# Reading a minibinder interface on a peptidoglycan endopeptidase

The target is a peptidoglycan endopeptidase from Xanthomonadaceae, a type of enzyme that cuts peptide links in the bacterial cell wall. Its binding site spans helix, strand and loop, mixing aromatic and aliphatic side chains with polar and charged ones.

Target sequence: MTNPIEKARALIGVPWCHQGRNPEIGIDCAGLLILAFDVQSPTPSYGRNPCRGLLEATMEGLLGAPLEEGAEMRPGDAVAVAYGGPIRHCGLIADDIHGGLSLIHTDSILGRVTEHPLDEKWLRRIRRIYRRGAR

Starting minibinder, 86 residues: GREEIEKGIKELKELLKDLKENPKKYSKYTLMELHYDILDDYVGPFGLVDGKYDEAHDEIFDESKNALEFMIEFVEYVIKELEKLL

The binder's second helix supplies most of the starting interface, lying against target residues that include Tyr83, Asp107, Ile109, Leu110, Trp122 and Arg125. Its third helix reaches the target's Trp16, Arg48, Arg88 and Ser108, and its fourth meets target Ile109.

All structures and binding outcomes here are computed predictions, not measurements. Each trial makes one substitution in the best design so far, called the parent.

## Trial 1: p.Lys28Val

The substitution modeled here is p.Lys28Val, and it appears to impair binding. In the binder's second helix, Lys28 rests against target Leu110, close to the like charge of target Arg112. Valine keeps the Leu110 contact and removes that possible repulsion, so the contacts do not explain the loss. The starting design remains the parent.

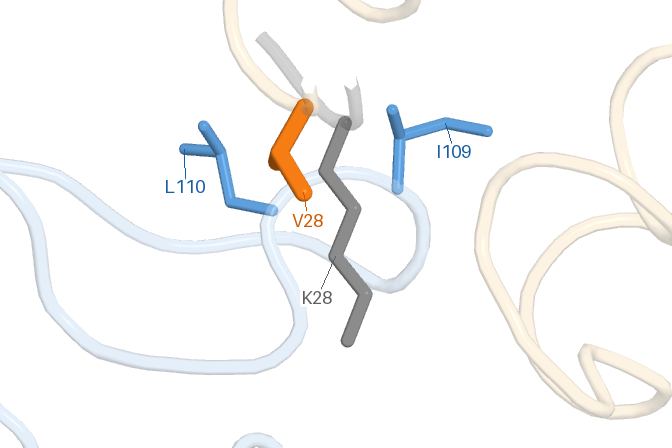
The p.Lys28Val substitution beside target Ile109 and Leu110, with the old side chain in gray, the new one in orange and target residues in blue. Here and below, any dashes link polar atoms that lie close in one sampled model; the text follows the consensus of the predictions, so the two can differ.

## Trial 2: p.Leu39Glu

If the parent is edited by p.Leu39Glu, it is predicted to bind more strongly. Binder Leu39, in the second helix, lies against target Tyr83. Glutamate preserves that contact and adds a salt bridge to target Arg88. Elsewhere, binder Tyr36 settles against target Asp107, while binder Met32 loses target His105 and Ile109.

Glutamate plausibly suits this spot because its methylene groups can cover an aromatic ring while its carboxylate reaches a positive charge. This variant becomes the parent.

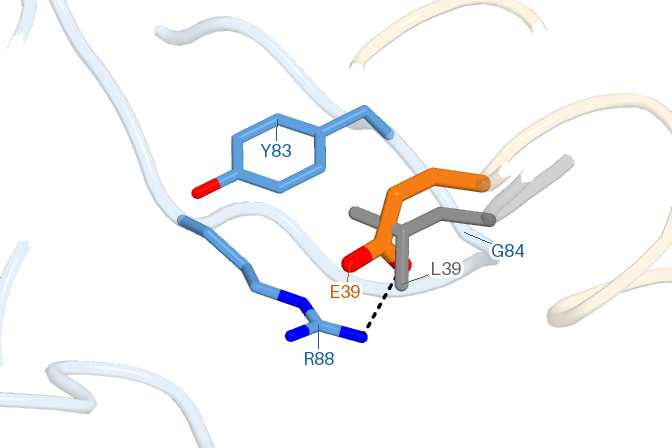
The p.Leu39Glu substitution with target Tyr83, Gly84 and Arg88.

## Trial 3: p.Glu39Met

As long as p.Glu39Met is included, the binder is expected to underperform the parent by a wide margin. Methionine cannot form the salt bridge to target Arg88, and it only grazes target Tyr83 and Gly84. The binder's Lys28, Tyr36 and Phe61 also lose their packing against target Leu110, Asp107 and Trp16, respectively. A long side chain without the charge seems a poor replacement, and Glu39 stays.

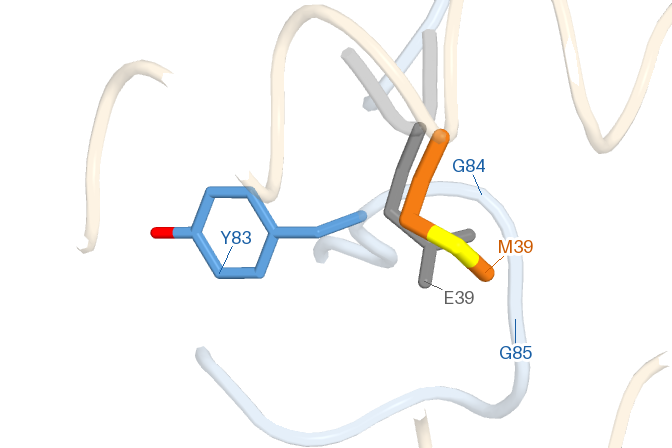
The p.Glu39Met substitution near target Tyr83, Gly84 and Gly85, with the parent overlaid on the new pose.

## Trial 4: p.Tyr53Phe

Against the parent, p.Tyr53Phe likely ties on predicted binding. Tyr53, in the binder's third helix, makes only glancing contact with target Arg88. Removing the hydroxyl leaves the ring without a consistent partner on the target, while binder Val49 comes up against that arginine. The hydroxyl appears to contribute little, and the parent is kept.

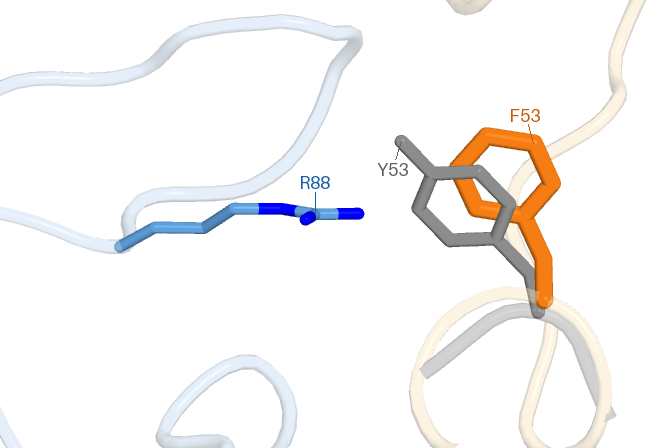
The p.Tyr53Phe substitution beside target Arg88.

## Trial 5: p.Ala67Asp

Once p.Ala67Asp is introduced, the design becomes a much weaker binder in the model. Ala67, in the binder's fourth helix, just brushes target Ile109, whereas aspartate presses against it. Binder Met32 gains target Ile109 and Trp122, but binder Lys28 and Tyr36 lose their packing with target Leu110 and Asp107, respectively.

Closer contact need not help: a carboxylate against a hydrocarbon side chain probably sheds water without gaining a polar partner. Ala67 is retained.

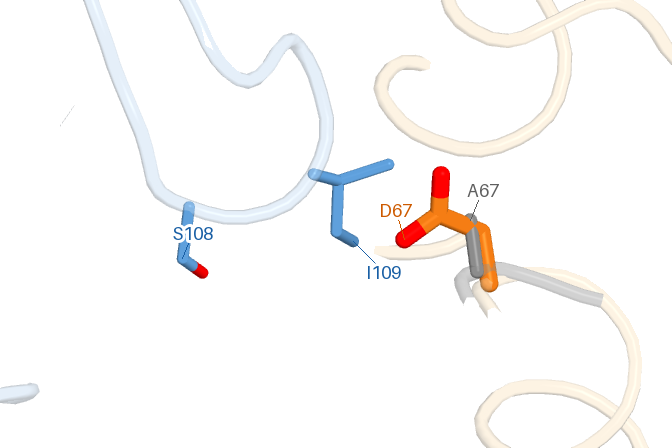
The p.Ala67Asp substitution with target Ser108 and Ile109.

## Trial 6: p.Val49Ser

The prediction for p.Val49Ser is that it seems not to matter for binding. From a binder loop, Val49 lightly touches target Gly84 and Arg88. Serine hydrogen-bonds to that glycine's backbone and to the arginine, and binder Glu33 gains a hydrogen bond to target Trp122. However, binder Glu39 loses its salt bridge to target Arg88. The gains and the loss may cancel, and the parent is unchanged.

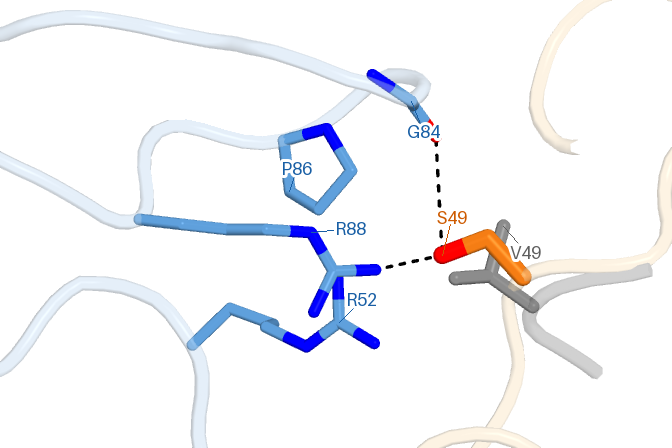
The p.Val49Ser substitution among target Arg52, Gly84, Pro86 and Arg88.

## Trial 7: p.Met32Val

Here the model tests p.Met32Val, which appears to impair binding severely. The parent's Met32 extends from the second helix to lie against target Asp107 and Leu110. With valine, the binder cannot be placed reliably, so its new contacts are unknown. A shorter side chain branched at the beta carbon may lack methionine's reach, and it is also less favorable in a helix. Met32 stays.

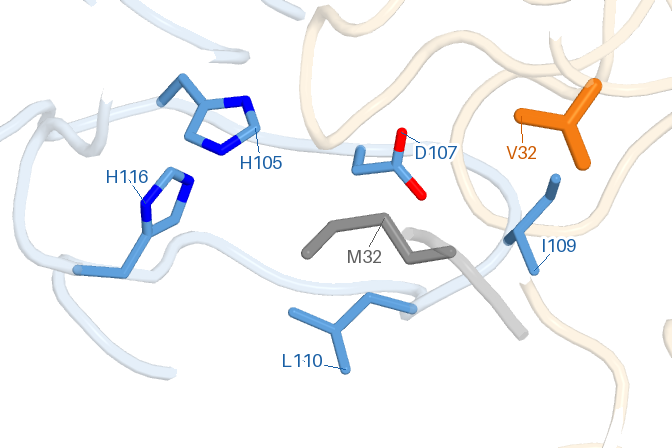
The p.Met32Val variant overlaid on the parent's pose, with target His105, Asp107, Ile109, Leu110 and His116.

## Trial 8: p.Glu39Asp

If the parent receives p.Glu39Asp, it is predicted to bind far less strongly. Binder Glu39 both covers target Tyr83 and pairs with target Arg88. Aspartate has the same charge but is one methylene shorter, and the variant yields no dependable binding arrangement. Taken with leucine and methionine, this suggests that the position needs charge and reach together. Glu39 is kept.

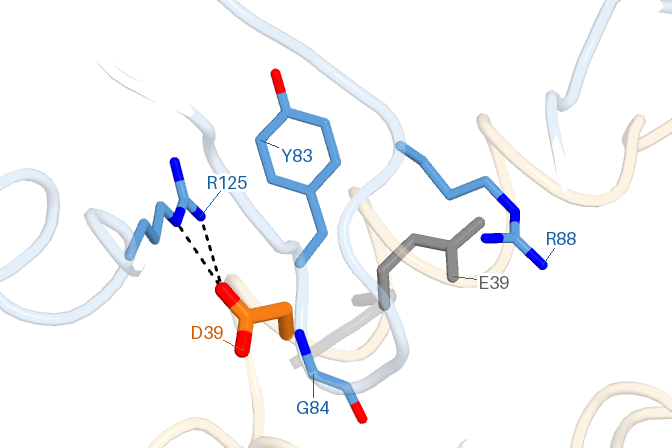
The p.Glu39Asp substitution with target Tyr83, Gly84, Arg88 and Arg125.

## Trial 9: p.Asp58Asn

With p.Asp58Asn included, the binder is expected to track the parent closely. Asp58, in the binder's third helix, sits against target Arg48. Asparagine holds that contact and adds a hydrogen bond to target Asn49. The new bond may offset a weaker attraction to the arginine, or neither may matter much. The substitution is not carried forward.

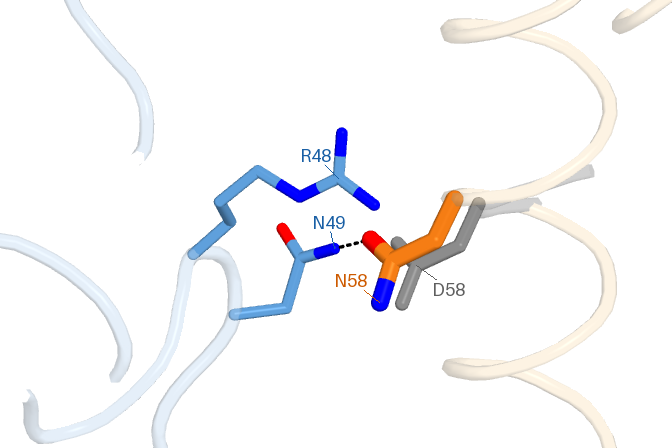
The p.Asp58Asn substitution beside target Arg48 and Asn49.

## Trial 10: p.Tyr36Gln

Against the parent, p.Tyr36Gln likely loses heavily on computed binding. Tyr36, in the binder's second helix, nestles among target Tyr83, Asp107, Trp122 and Arg125 and hydrogen-bonds to that aspartate. The glutamine variant has no trustworthy placement on the target. An amide can form hydrogen bonds, but it probably cannot replace the broad, rigid ring that fills this space and positions the hydroxyl. Tyr36 remains.

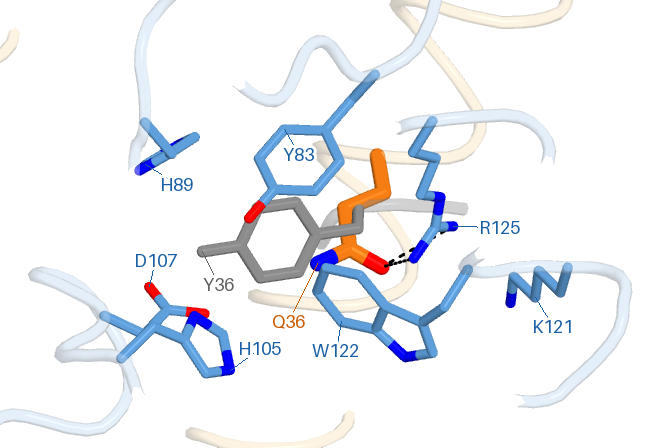
The p.Tyr36Gln substitution among target Tyr83, His89, His105, Asp107, Lys121, Trp122 and Arg125.

## Trial 11: p.Lys28Val

Once p.Lys28Val is introduced into the parent that carries Glu39, predicted binding weakens. Binder Lys28 rests on target Leu110, whereas valine only skims target Ile109, Leu110 and Arg112. The binder's Met32 and Tyr36 lose their packing with target Asp107, and its Glu39 loses the bridge to target Arg88.

New contacts from binder Met32 and Glu33 to target Trp122, and from Glu33 to target Arg125, apparently do not compensate. Valine has now fallen short in two backgrounds, and Lys28 stays.

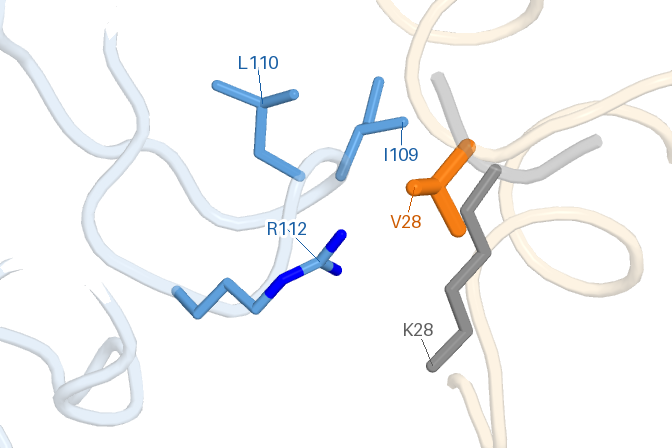
The p.Lys28Val substitution with target Ile109, Leu110 and Arg112.

## Trial 12: p.Glu33Gln

The computed verdict on p.Glu33Gln is that it seems to help binding. In the parent's second helix, Glu33 has no persistent contact with the target. Glutamine hydrogen-bonds to target Trp122, while binder Met32 gains packing against target Thr114 and binder Tyr36 against target His105.

The amide keeps glutamate's length without its charge. Since Glu33 lies near target Asp119 in the starting design, relief of repulsion may also contribute. This variant, carrying Gln33 and Glu39, becomes the parent.

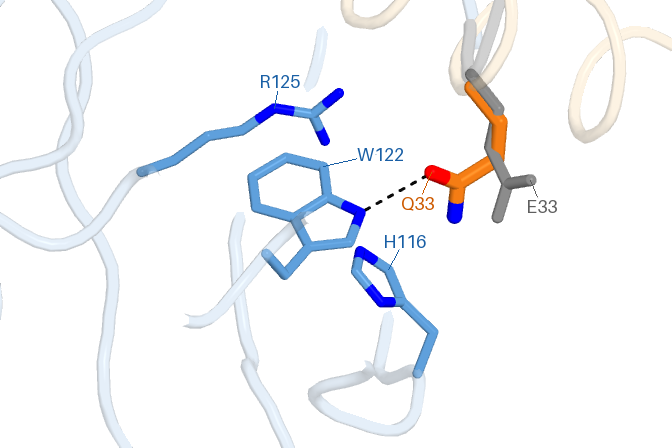
The p.Glu33Gln substitution with target His116, Trp122 and Arg125.

## Trial 13: p.Tyr53Phe

Modeled on the new parent, p.Tyr53Phe appears to leave binding essentially unaffected. The faint contact between binder Tyr53 and target Arg88 disappears again, this time with no changes elsewhere. Both tests suggest that the hydroxyl is peripheral to the interface. The parent keeps Tyr53.

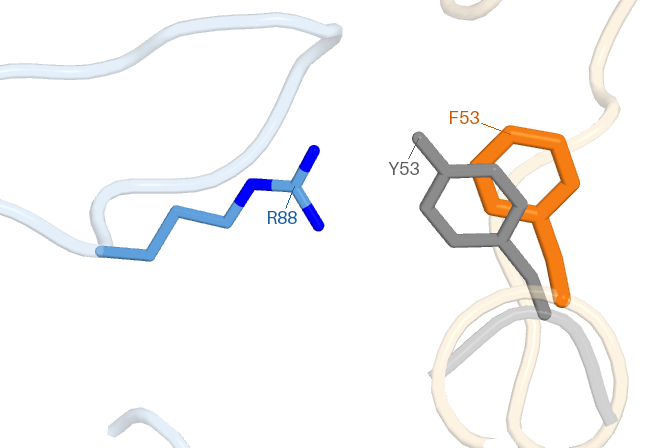
The p.Tyr53Phe substitution near target Arg88.

## Trial 14: p.Lys28Pro

If edited by p.Lys28Pro, the binder is expected to hold the target less strongly. Proline contacts target Leu110 as lysine does, but binder Asp58 loses a hydrogen bond that it makes to target Asn49 in the current parent. Proline restricts the backbone and lacks an amide hydrogen, so it may disturb the second helix, although the local contacts do not establish a cause. Lys28 is retained.

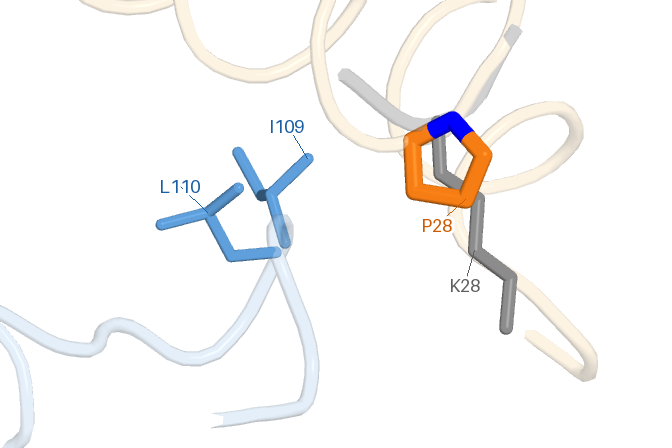
The p.Lys28Pro substitution beside target Ile109 and Leu110.

## Trial 15: p.Phe61Asn

As long as it carries p.Phe61Asn, the binder is predicted to underperform the parent. Phe61, in the binder's third helix, lies against target Trp16 and Ser108. Asparagine trades that packing for a hydrogen bond to the serine. Among other rearrangements, binder Met32 exchanges target Thr114 for Ile109, and binder Tyr36 loses target His105. A small polar group seems unable to replace an aromatic surface beside the tryptophan, and Phe61 stays.

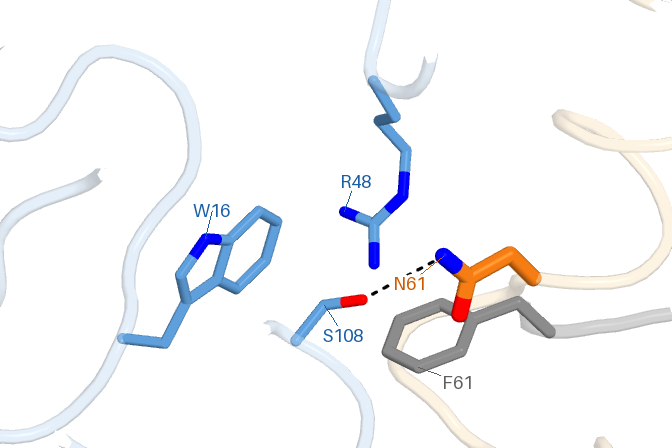
The p.Phe61Asn substitution with target Trp16, Arg48 and Ser108.

## Trial 16: p.Asp54Arg

Compared with the parent, p.Asp54Arg likely ties on modeled binding. Asp54, in the binder's third helix, forms a salt bridge with target Arg88. Arginine instead lies against target Asn49 and Arg88, bringing like charges together. Added packing may balance the electrostatic cost, or the original bridge may be worth little. Either way, a salt bridge in a model is not necessarily essential. The parent is unchanged.

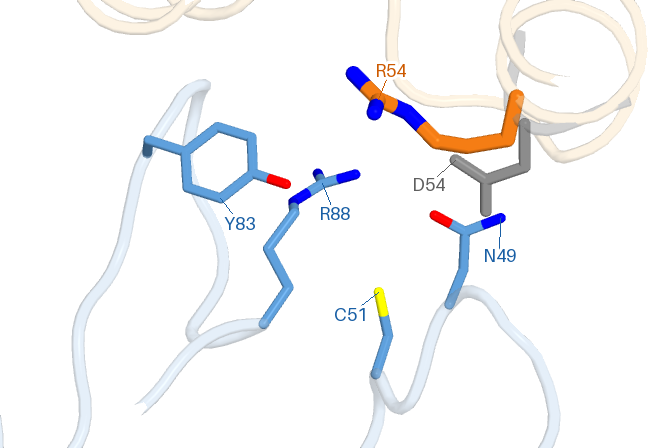
The p.Asp54Arg substitution among target Asn49, Cys51, Tyr83 and Arg88.

## Trial 17: p.Met32Asn

Once p.Met32Asn is introduced, the design is predicted to become a far weaker binder. Binder Met32 contacts target Asp107, Leu110 and Thr114; asparagine keeps the first two and exchanges Thr114 for Ile109. New hydrogen bonds join binder Lys28 to the backbone of target Leu110 and binder His57 to target Asn49, and binder Gln33 settles against target Trp122.

These contacts alone do not explain so large a loss. One possibility is the cost of burying a polar amide beside aliphatic side chains. Met32 is kept.

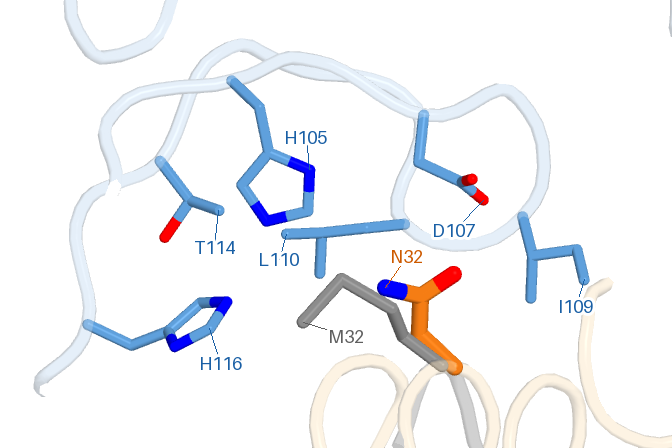
The p.Met32Asn substitution with target His105, Asp107, Ile109, Leu110, Thr114 and His116.

## Trial 18: p.Met32Ile

In the prediction, p.Met32Ile seems to hurt binding badly. Where binder Met32 fits against target Asp107, Leu110 and Thr114, isoleucine gives no credible docked arrangement. Because it is hydrophobic and similar in size, those properties seem insufficient. The valine, asparagine and isoleucine results together point to a need for a long, flexible, unbranched nonpolar chain. Met32 remains.

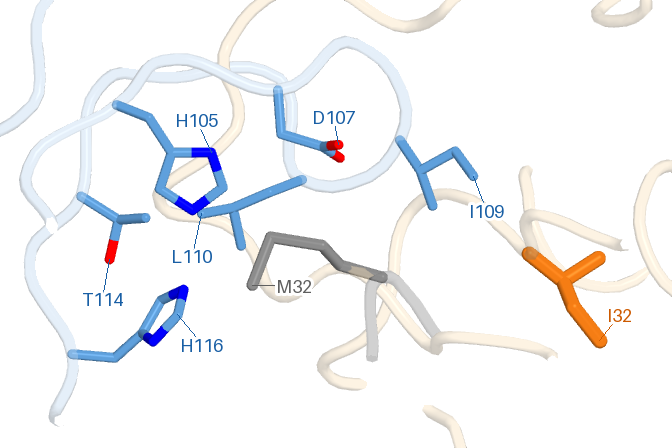
The p.Met32Ile variant overlaid on the parent's pose, with target His105, Asp107, Ile109, Leu110, Thr114 and His116.

## Trial 19: p.Lys28Arg

What is modeled in this case is p.Lys28Arg, and it appears to impair binding greatly. Binder Lys28 lies against target Leu110, but the arginine variant cannot be positioned with confidence. Positive charge alone seems not to suffice. The bulkier guanidinium may fit poorly near target Leu110 and Arg112, and a preference for lysine's slender, flexible chain would also fit the valine and proline results. The parent stands.

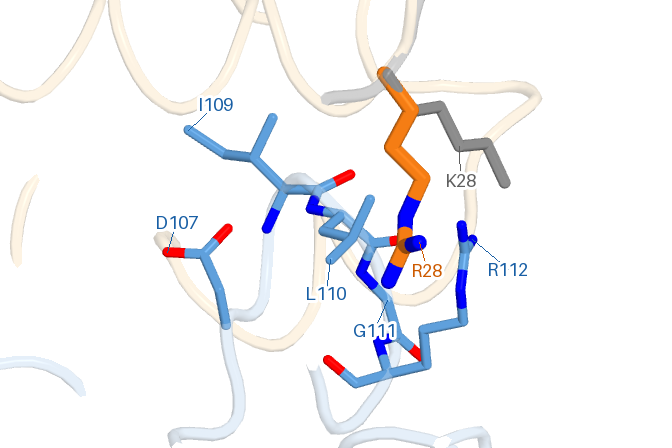
The p.Lys28Arg variant overlaid on the parent's pose, with target Asp107, Ile109, Leu110, Gly111 and Arg112.

## The resulting design

The best design is the one from trial 12, carrying p.Leu39Glu and p.Glu33Gln. It is predicted to bind far better than the starting design, and its interface is modeled with confidence.

Final sequence: GREEIEKGIKELKELLKDLKENPKKYSKYTLMQLHYDIEDDYVGPFGLVDGKYDEAHDEIFDESKNALEFMIEFVEYVIKELEKLL

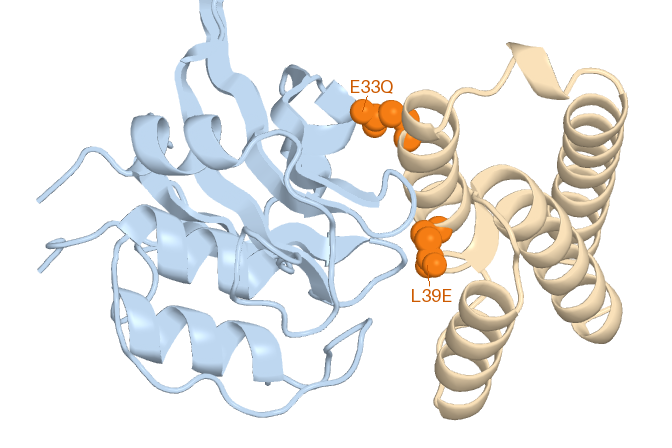
The whole final complex, with the target in pale blue, the binder in pale orange and the substituted side chains, Gln33 and Glu39, as orange spheres.

## What this target wants from a binder

The predictions favor an interface carried mainly by the binder's second helix. Position 36 suits tyrosine, whose ring sits among target aromatics and which finally hydrogen-bonds to target His89 and Asp107. Position 32 suits flexible, nonpolar methionine, and position 28 suits lysine against target Leu110. At position 39, glutamate has the length and charge to engage both target Tyr83 and Arg88. At position 33, neutral glutamine is favored over glutamate beside target Trp122. On the third helix, an aromatic ring at position 61 suits target Trp16.

In the final model, binder Asp37, Asp40 and Asp62 also form salt bridges with the target's basic residues, though no trial tests them. Binder positions 49, 53, 54 and 58 tolerate the substitutions tried, without predicted benefit.

The predictions argue against branched or short polar residues at binder position 32, a shorter acid or a nonpolar chain at 39, and a carboxylate at 67 beside target Ile109. They also disfavor amides in place of the rings at 36 and 61, and valine, proline or arginine at 28. Even conservative substitutions can be costly here, so the predictions favor matching each side chain's length and shape as carefully as its charge.